The starting design was a 74-residue minibinder set against a HEPN domain protein from Gammaproteobacteria.

Target: MEVKILVNSDKDIGENLKLATALAKENKFKESIELLKITLEKIFLSGISYPSSTHVKILPYMQKAGQYIEIESFCENYLIPNGQEKVKSSFSHKCLEIQQAFCSLHVSDIYNKMALCAKREKAISDESKFEEFSKKYRAEYEELIEQGEKVEKEKRYKRLINRHGRGSK

Starting binder: MPEEPGVRLYLEIDGDDNYVSLRFVGGPPSEMSEEAQELYERAYRLMEDINAAVSERLDEKEDAELEGEEEEEE

This is the structural model for those sequences.
């Protein structure tokens, strides 16, 4: 089945993800990559959250297709900015610390997959660099999520006190 | 009201992949109850944990297959 012929902007994201996996299993990596680029655009415009593993599915396929040198730029110029924007939108109802925490977690996961691609490419220096970035953002997530939970708990407590202090219904 | 407000986590695990998505149902996030907003955050963490574990396991399987192929060539 030809990806470029079958790709339709109206196709369900889930169906596209399954087709991309099927194409990769047939070693049609370039077709899978093109479908995943289209699918990622749909994800970023949707109101639906997908895990970071879905966002980075394209990266091993890029590596296998001989496009390893493009991965770092693709992540830093496309996946990370768009992923962070989507995460912030998904948590727009939460404090800044929570939004930043989940942004950092997402970035950490992107660098983790970049490190796997570097490992498979035998790019030792890149692998170490990406692993260090992944650890940095994971540590940032751990700190920020703890801070954010405190901020959210305080907001809930203040709302509870206001309710009781006013004798409201 | 056509939809009951809430949080929907979709999970489908297939032997070769998994498909997970999370959304608010019945309106935008800012209009949801405090309980739905808290549930969304918990579901988001669960979604990420499940997918990280599954993804790691699949990566390990693929690496093992590559190593096995190298050994058999000789």
């Amino acid at each position: 089945m030809e990806v470029k012929i079958l790709v339709n902007s109206d196709k369900d994201i889930g169906e596209n993800l399954k087709l991309a996996t099927a194409l990769a299993k047939e070693n049609k990596f370039k077709e899978s990559i093109e479908l995943l680029k289209i699918t990622l655009e749909k994800i970023f415009l949707s109101g639906i959250s997908y895990p970071s593993s879905t966002h980075v599915k394209i990266l091993p396929y890029m590596q296998k297709a001989g496009q390893y040198i493009e991965i770092e730029s693709f992540c830093e110029n496309y996946l990370i900015p768009n992923g962070q924007e989507k995460v912030k939108s998904s948590f727009s109802h939460k404090c800044l610390e929570i939004q930043q925490a989940f942004c950092s977690l997402h970035v950490s996961d992107i660098y983790n997959k970049m490190a796997l691609c570097a490992k498979r490419e035998k790019a030792i220096s890149d692998e170490s660099k990406f692993e260090e970035f992944s650890k940095k953002y994971r540590a940032e997530y751990e700190e920020l999520i703890e801070q954010g939970e405190k901020v959210e708990k305080e907001k809930r407590y203040k709302r509870l006190i206001n309710r009781h202090g006013r004798g409201s219904k | 009201m056509p939809e009951e407000p809430g949080v929907r986590l979709y999970l489908e695990i297939d032997g070769d992949d998994n498909y997970v998505s999370l959304r608010f149902v019945g309106g935008p996030p800012s209009e949801m109850s405090e309980e739905a907003q808290e549930l969304y955050e918990r579901a988001y963490r669960l979604m990420e944990d499940i997918n990280a574990a599954v993804s790691e396991r699949l990566d390990e399987k693929e690496d093992a297959e590559l190593e096995g192929e190298e050994e058999e060539e000789e």

The binder's second strand lay along the target's Ile48 to Pro51 loop, with a backbone hydrogen bond from binder Leu22 to target Ser49. Its long helix rested on the target's Phe91 and Phe102, while acidic side chains at either end met target lysines and arginines. All structures and effects on binding here were computed, and none was measured. Each round changed the incumbent, the best binder so far.

## Round 1

With tyrosine in place of Arg23, asparagine in place of Glu41, tryptophan in place of Tyr44 and glutamate in place of Asp59, the incumbent was predicted to remain much the better binder. The variant could not be placed reliably. Tyr44 had fitted against the target's Ser49, Phe91 and Phe102, where tryptophan may have been too bulky, but no change was tested alone.

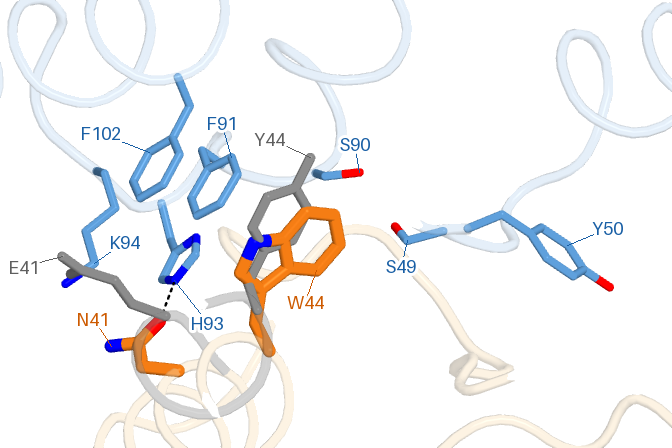
Tryptophan at 44 and asparagine at 41 near target Phe91, Lys94 and Phe102, with old side chains gray, new ones orange and target residues blue. These views use one predicted model apiece and draw its polar contacts as dashes; some don't hold up in repeat predictions, and the text doesn't count them.

## Round 2

Leucine in place of Tyr19, phenylalanine in place of Tyr40, serine in place of Glu41 and asparagine in place of Asp63 made a poorer predicted binder. Leu19 let go of the target's Leu17 and Lys18, and Phe40 lacked the hydroxyl that had bonded to target Ser49. Ser41 and Asn63, both uncharged, gave up salt bridges to the target.

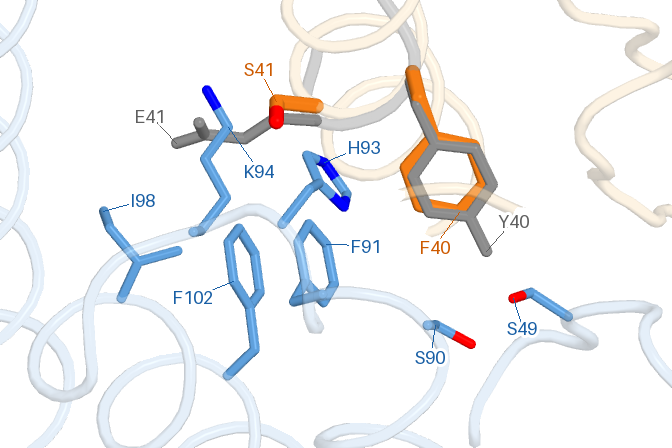
Serine at 41 and phenylalanine at 40 beside target Ser49, Phe91 and Lys94.

## Round 3

In the variant with leucine in place of Glu34 and aspartate in place of Glu38, the modelled interaction was about preserved, and the incumbent stayed. Leu34 touched target Arg159 without the former salt bridge, while Asp38 paired with target Arg156 as well as Lys94. Binder Asp17 lost its bridge to target Lys57. Gains and losses may have cancelled.

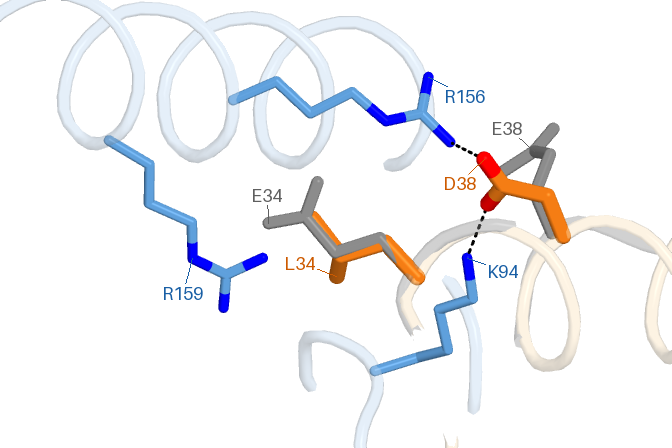
Aspartate at 38 and leucine at 34 with target Lys94, Arg156 and Arg159.

## Round 4

Given arginine in place of Ser21 and aspartate in place of Glu41, the variant was expected to bind less well than the incumbent. Arg21 gained a salt bridge to target Asp10. The shorter Asp41 still paired with target Lys94 but no longer lay against Phe91 and Phe102, suggesting that reach mattered here beyond charge.

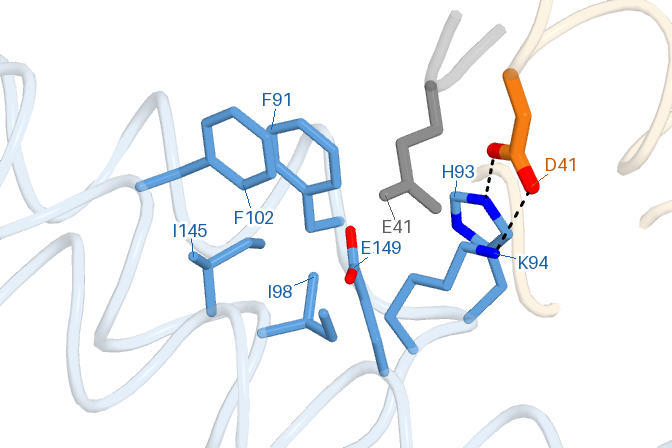
Aspartate at 41 near target Phe91, His93, Lys94 and Phe102.

## Round 5

Glutamine in place of Tyr19, histidine in place of Phe24, tryptophan in place of Met47 and glutamine in place of Asp63 made a far poorer predicted binder. No trustworthy complex emerged. Flexible Met47 had nestled against the target's Ser49, Tyr50 and Pro51, so a rigid ring there was one possible culprit, and removing the ring that met target Leu17 was another.

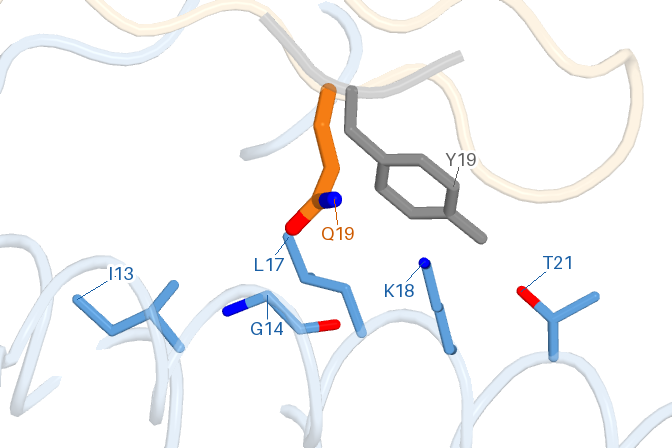
Glutamine at 19 near target Leu17 and Lys18.

## Round 6

With valine in place of Leu22, tryptophan in place of Tyr40, glutamine in place of Glu48 and histidine in place of Asn51, the computed interaction was greatly weakened. The binder's position became uncertain. The original residues had all hydrogen-bonded to the target's Ser49, Ser52 or Ser53, so much of one network was altered at once.

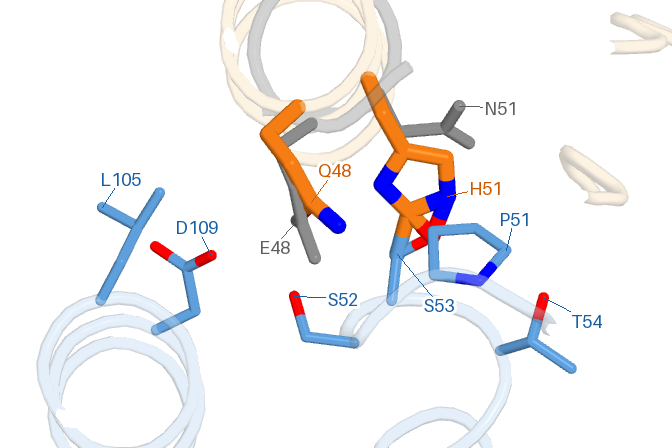
Glutamine at 48 and histidine at 51 beside target Pro51, Ser52 and Ser53.

## Round 7

With lysine in place of Arg23, glutamate in place of Ser30, tyrosine in place of Glu41 and aspartate in place of Ser55, the incumbent was predicted to be outperformed, and this variant replaced it.

Glu41 had paired with target Lys94 but sat close to the like charge of target Glu149. Tyr41 hydrogen-bonded to Glu149 instead and spread over the target's Phe91, Lys94, Ile98, Phe102 and Ile145. A ring with a polar tip plausibly suited this greasy patch with its charged rim. Binder Arg42 also gained a salt bridge to Glu149, and Asp55 turned a hydrogen bond with target Lys113 into a salt bridge. Contacts at 23 and 30 hardly altered, though no single change could claim the gain.

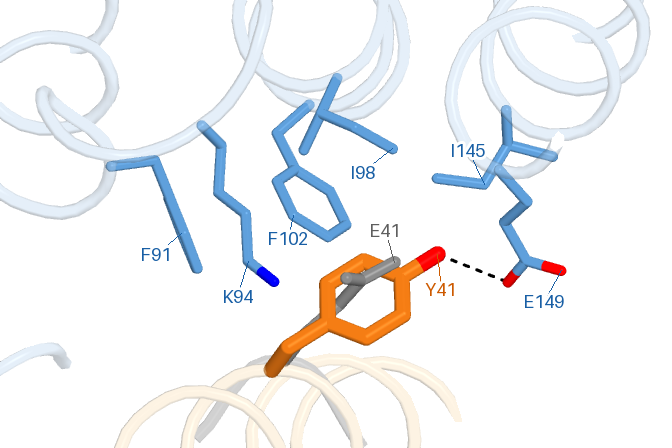
Tyrosine at 41 among target Phe91, Ile98, Phe102, Ile145 and Glu149.

## Round 8

Aspartate in place of Glu30, leucine in place of Tyr40, phenylalanine in place of Tyr44 and aspartate in place of Glu62 made a far poorer predicted binder than the new incumbent. Modelling gave no dependable arrangement. Both tyrosines had touched the target's Ser49 and Phe91, and losing their hydroxyls and one ring may have loosened the centre of the interface.

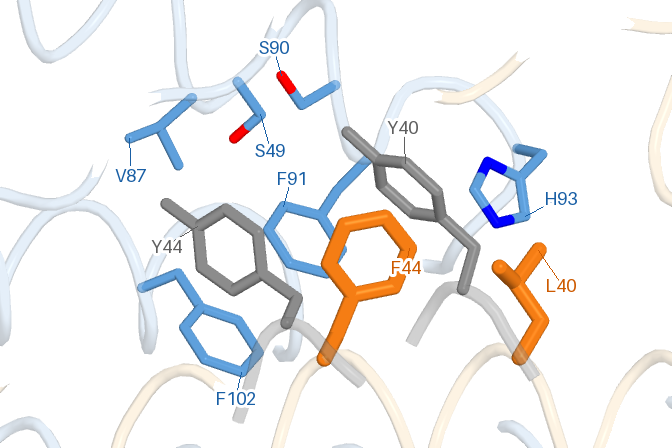
Phenylalanine at 44 and leucine at 40 near target Ser49, Phe91 and Phe102.

## Round 9

In the variant with tyrosine in place of Leu22 and leucine in place of Pro29, the modelled interaction was greatly weakened. Tyr22 kept the backbone bond to target Ser49 and Leu29 leaned on target His93, so local contacts did not explain the drop. Farther off, binder Tyr41 stopped packing against target Ile145 and Glu149, and Arg42 lost its salt bridge.

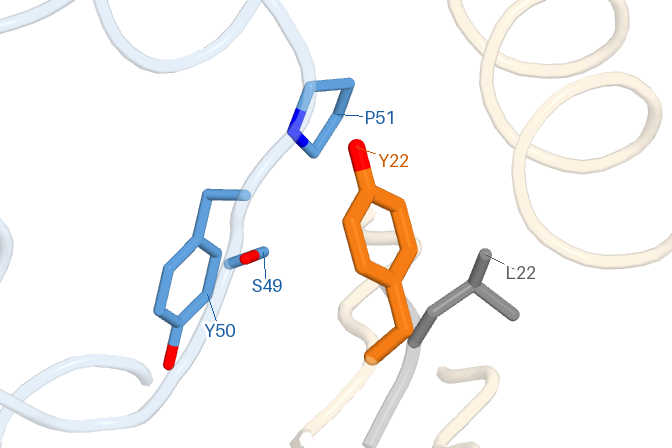
Tyrosine at 22 beside target Ser49, Tyr50 and Pro51.

## Round 10

Against a variant with phenylalanine in place of Glu12, glutamine in place of Asp14, valine in place of Glu34 and proline in place of Asp63, the incumbent was predicted to bind better. Salt bridges to the target's Lys18, Arg159, Lys119 and Arg120 disappeared with the acids. Pro63 still touched Arg120, but proline also tends to disrupt a helix.

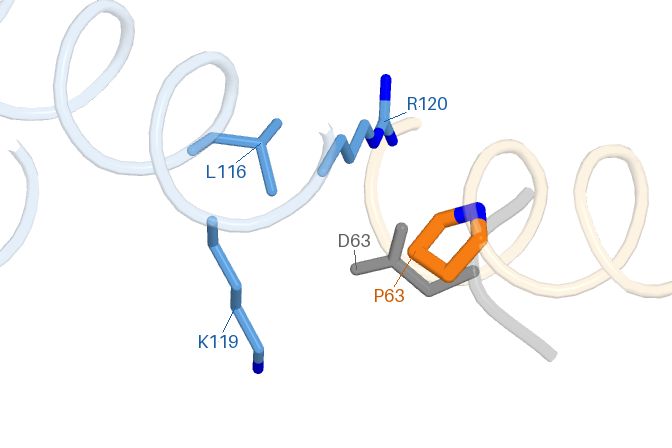
Proline at 63 near target Leu116, Lys119 and Arg120.

## Round 11

Proline in place of Glu30, methionine in place of Arg45, arginine in place of Asp59 and serine in place of Asp63 made a far poorer predicted binder. Met45 could not pair with target Glu149. Arg59 left target Lys113 for Glu131, and Ser63 offered only a hydrogen bond to target Lys119. The whole binder shifted and its strands lost contacts, perhaps because the helix no longer complemented this basic surface.

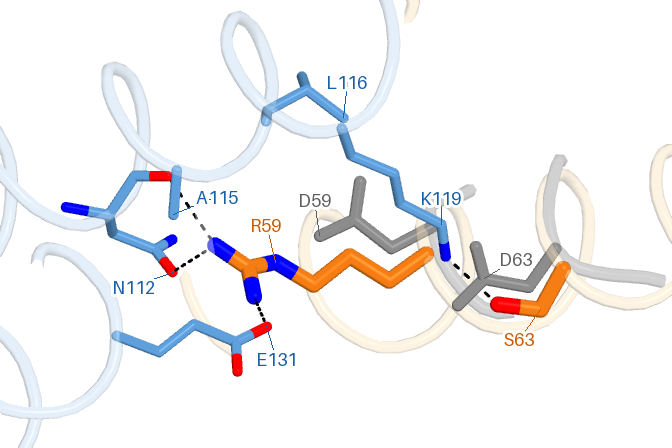
Arginine at 59 and serine at 63 near target Asn112, Lys119 and Glu131, with the old binder laid onto the new pose.

## Round 12

With aspartate in place of Glu34, leucine in place of Asn51, glutamine in place of Asp59 and aspartate in place of Glu62, the computed interaction was weakened. The shortened acids apparently could not reach their target partners, Arg159 for position 34 and Lys64 and Arg120 for 62. Leu51 still met target Pro51, but Gln59 only hydrogen-bonded to target Lys113, which also lost its bridge to binder Asp55.

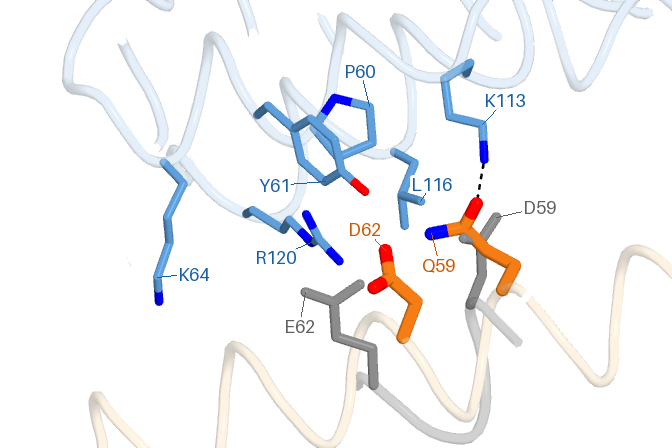
Glutamine at 59 and aspartate at 62 near target Lys64, Lys113 and Arg120.

## Round 13

With arginine in place of Leu22 and leucine in place of Tyr41, the incumbent was expected to remain much the better binder. Arg22 lost the backbone bond to target Ser49, as binder Tyr40 lost its own bond to that serine. Leu41 reached only the target's Ile98 and Phe102, covering less of the patch and offering Glu149 no hydrogen bond.

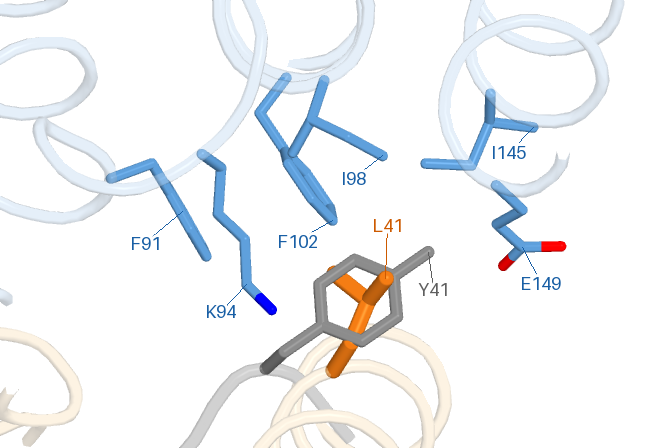
Leucine at 41 with target Ile98, Phe102 and Glu149.

## Round 14

Tyrosine in place of Ser21, leucine in place of Glu34, arginine in place of Glu48 and leucine in place of Asp63 made a far poorer predicted binder. It found no convincing position. Arginine at 48 might have complemented nearby target Asp109, but it replaced an acid that had bonded to both the backbone and side chain of target Ser52. The accompanying changes obscured its own effect.

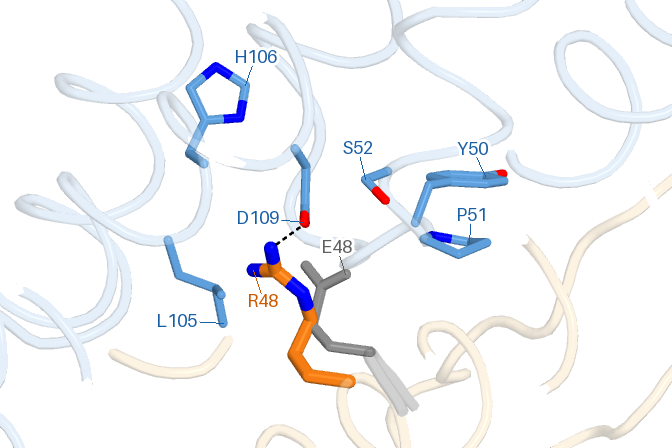
Arginine at 48 near target Ser52, Leu105 and Asp109.

## Round 15

In the variant with serine in place of Asp16, proline in place of Asp17, phenylalanine in place of Tyr19 and leucine in place of Asp55, the modelled interaction was weakened. Phe19 moved from target Leu17 to Gly14 and Tyr50. The other changes removed salt bridges to the target's Lys25, Lys57 and Lys113, probably the larger cost.

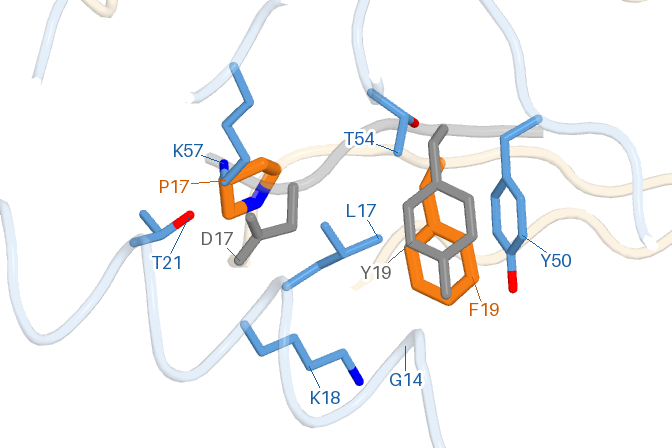
Phenylalanine at 19 and proline at 17 near target Gly14, Thr21, Tyr50 and Lys57.

## Round 16

Given lysine in place of Asp14, glutamine in place of Leu22, phenylalanine in place of Tyr41 and arginine in place of Glu62, the variant was predicted to bind far less well than the incumbent. Lys14 and Arg62 brought positive charges close to target Lys18 and Lys64. Gln22 kept the backbone bond. Phe41 retained much of the packing but lost target Ile145 and Glu149, hinting at a role for the tyrosine hydroxyl.

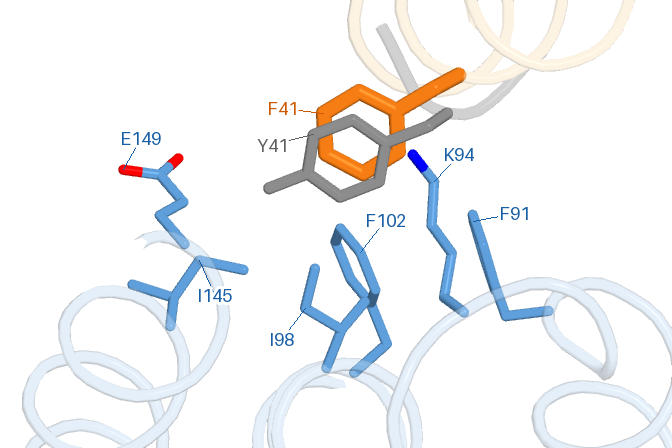
Phenylalanine at 41 with target Phe91, Phe102, Ile145 and Glu149.

## Round 17

Histidine in place of Ser21, tyrosine in place of Glu30, glutamine in place of Tyr44 and asparagine in place of Asp59 made a far poorer predicted binder. Its placement was too uncertain to read contacts from. The changes removed a ring that had met target Phe91 and Phe102 and a charge that had paired with target Lys113, and either could have mattered.

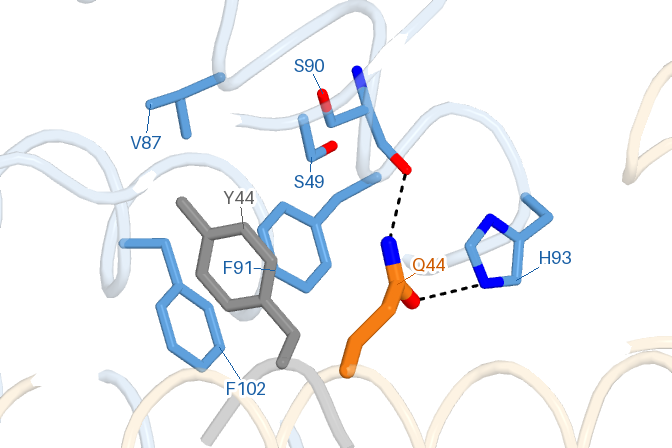
Glutamine at 44 near target Ser49, Phe91 and Phe102.

## Round 18

With glutamate in place of Asp16 and methionine in place of Val20, the computed interaction was strengthened, and the variant became the incumbent. Glu16 kept the salt bridge to target Lys25. Val20 had only grazed target Pro51, whereas the longer Met20 packed against it, plausibly filling a nonpolar gap. Binder Tyr19 also gained contact with target Gly14, and Asn51 bonded to target Ser53. The two changes were not tested separately.

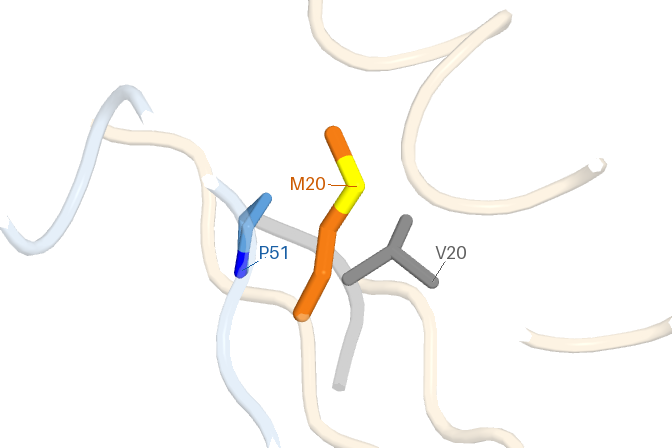
Methionine at 20 beside target Pro51.

## The final design

The best design carried the changes of rounds 7 and 18: Glu16, Met20, Lys23, Glu30, Tyr41 and Asp55. Its interface was modelled with confidence, and it was predicted to bind far better than the start.

Final binder: MPEEPGVRLYLEIDGEDNYMSLKFVGGPPEEMSEEAQELYYRAYRLMEDINAAVDERLDEKEDAELEGEEEEEE

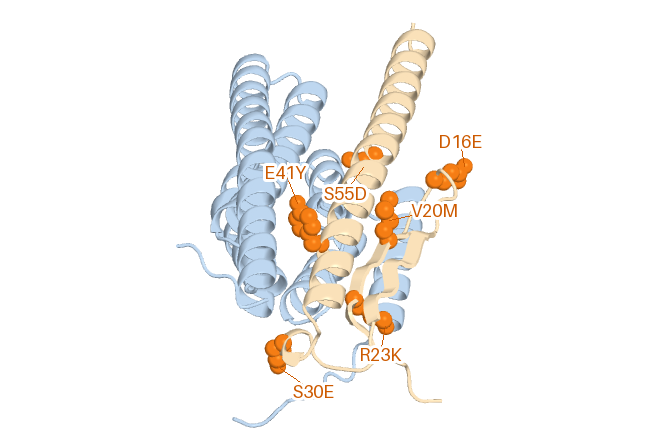
The final complex, with the target pale blue, the binder pale orange and side chains that differ from the start as orange spheres.

The predictions favored a binder centred on tyrosines at 40, 41 and 44, covering the target's Phe91 and Phe102, with hydroxyls at 40 and 41 available to target Ser49 and Glu149. Along the target's Ser49 to Ser53 stretch, they favored flexible methionines at 20 and 47, hydrogen-bonding Glu48 and Asn51, and Leu22 pairing through its backbone.

Around this centre, they favored complementary charge: acids at binder positions 12, 16, 17, 38, 55, 59, 62 and 63 facing target lysines and arginines, and arginines at 42 and 45 facing target Glu149. Variants that replaced Leu22, Tyr40 or Tyr44, shortened the side chain at 41 or 62, or put positive charge against the basic patches all scored worse. Because changes always came in groups, these are patterns to avoid rather than established effects of single residues.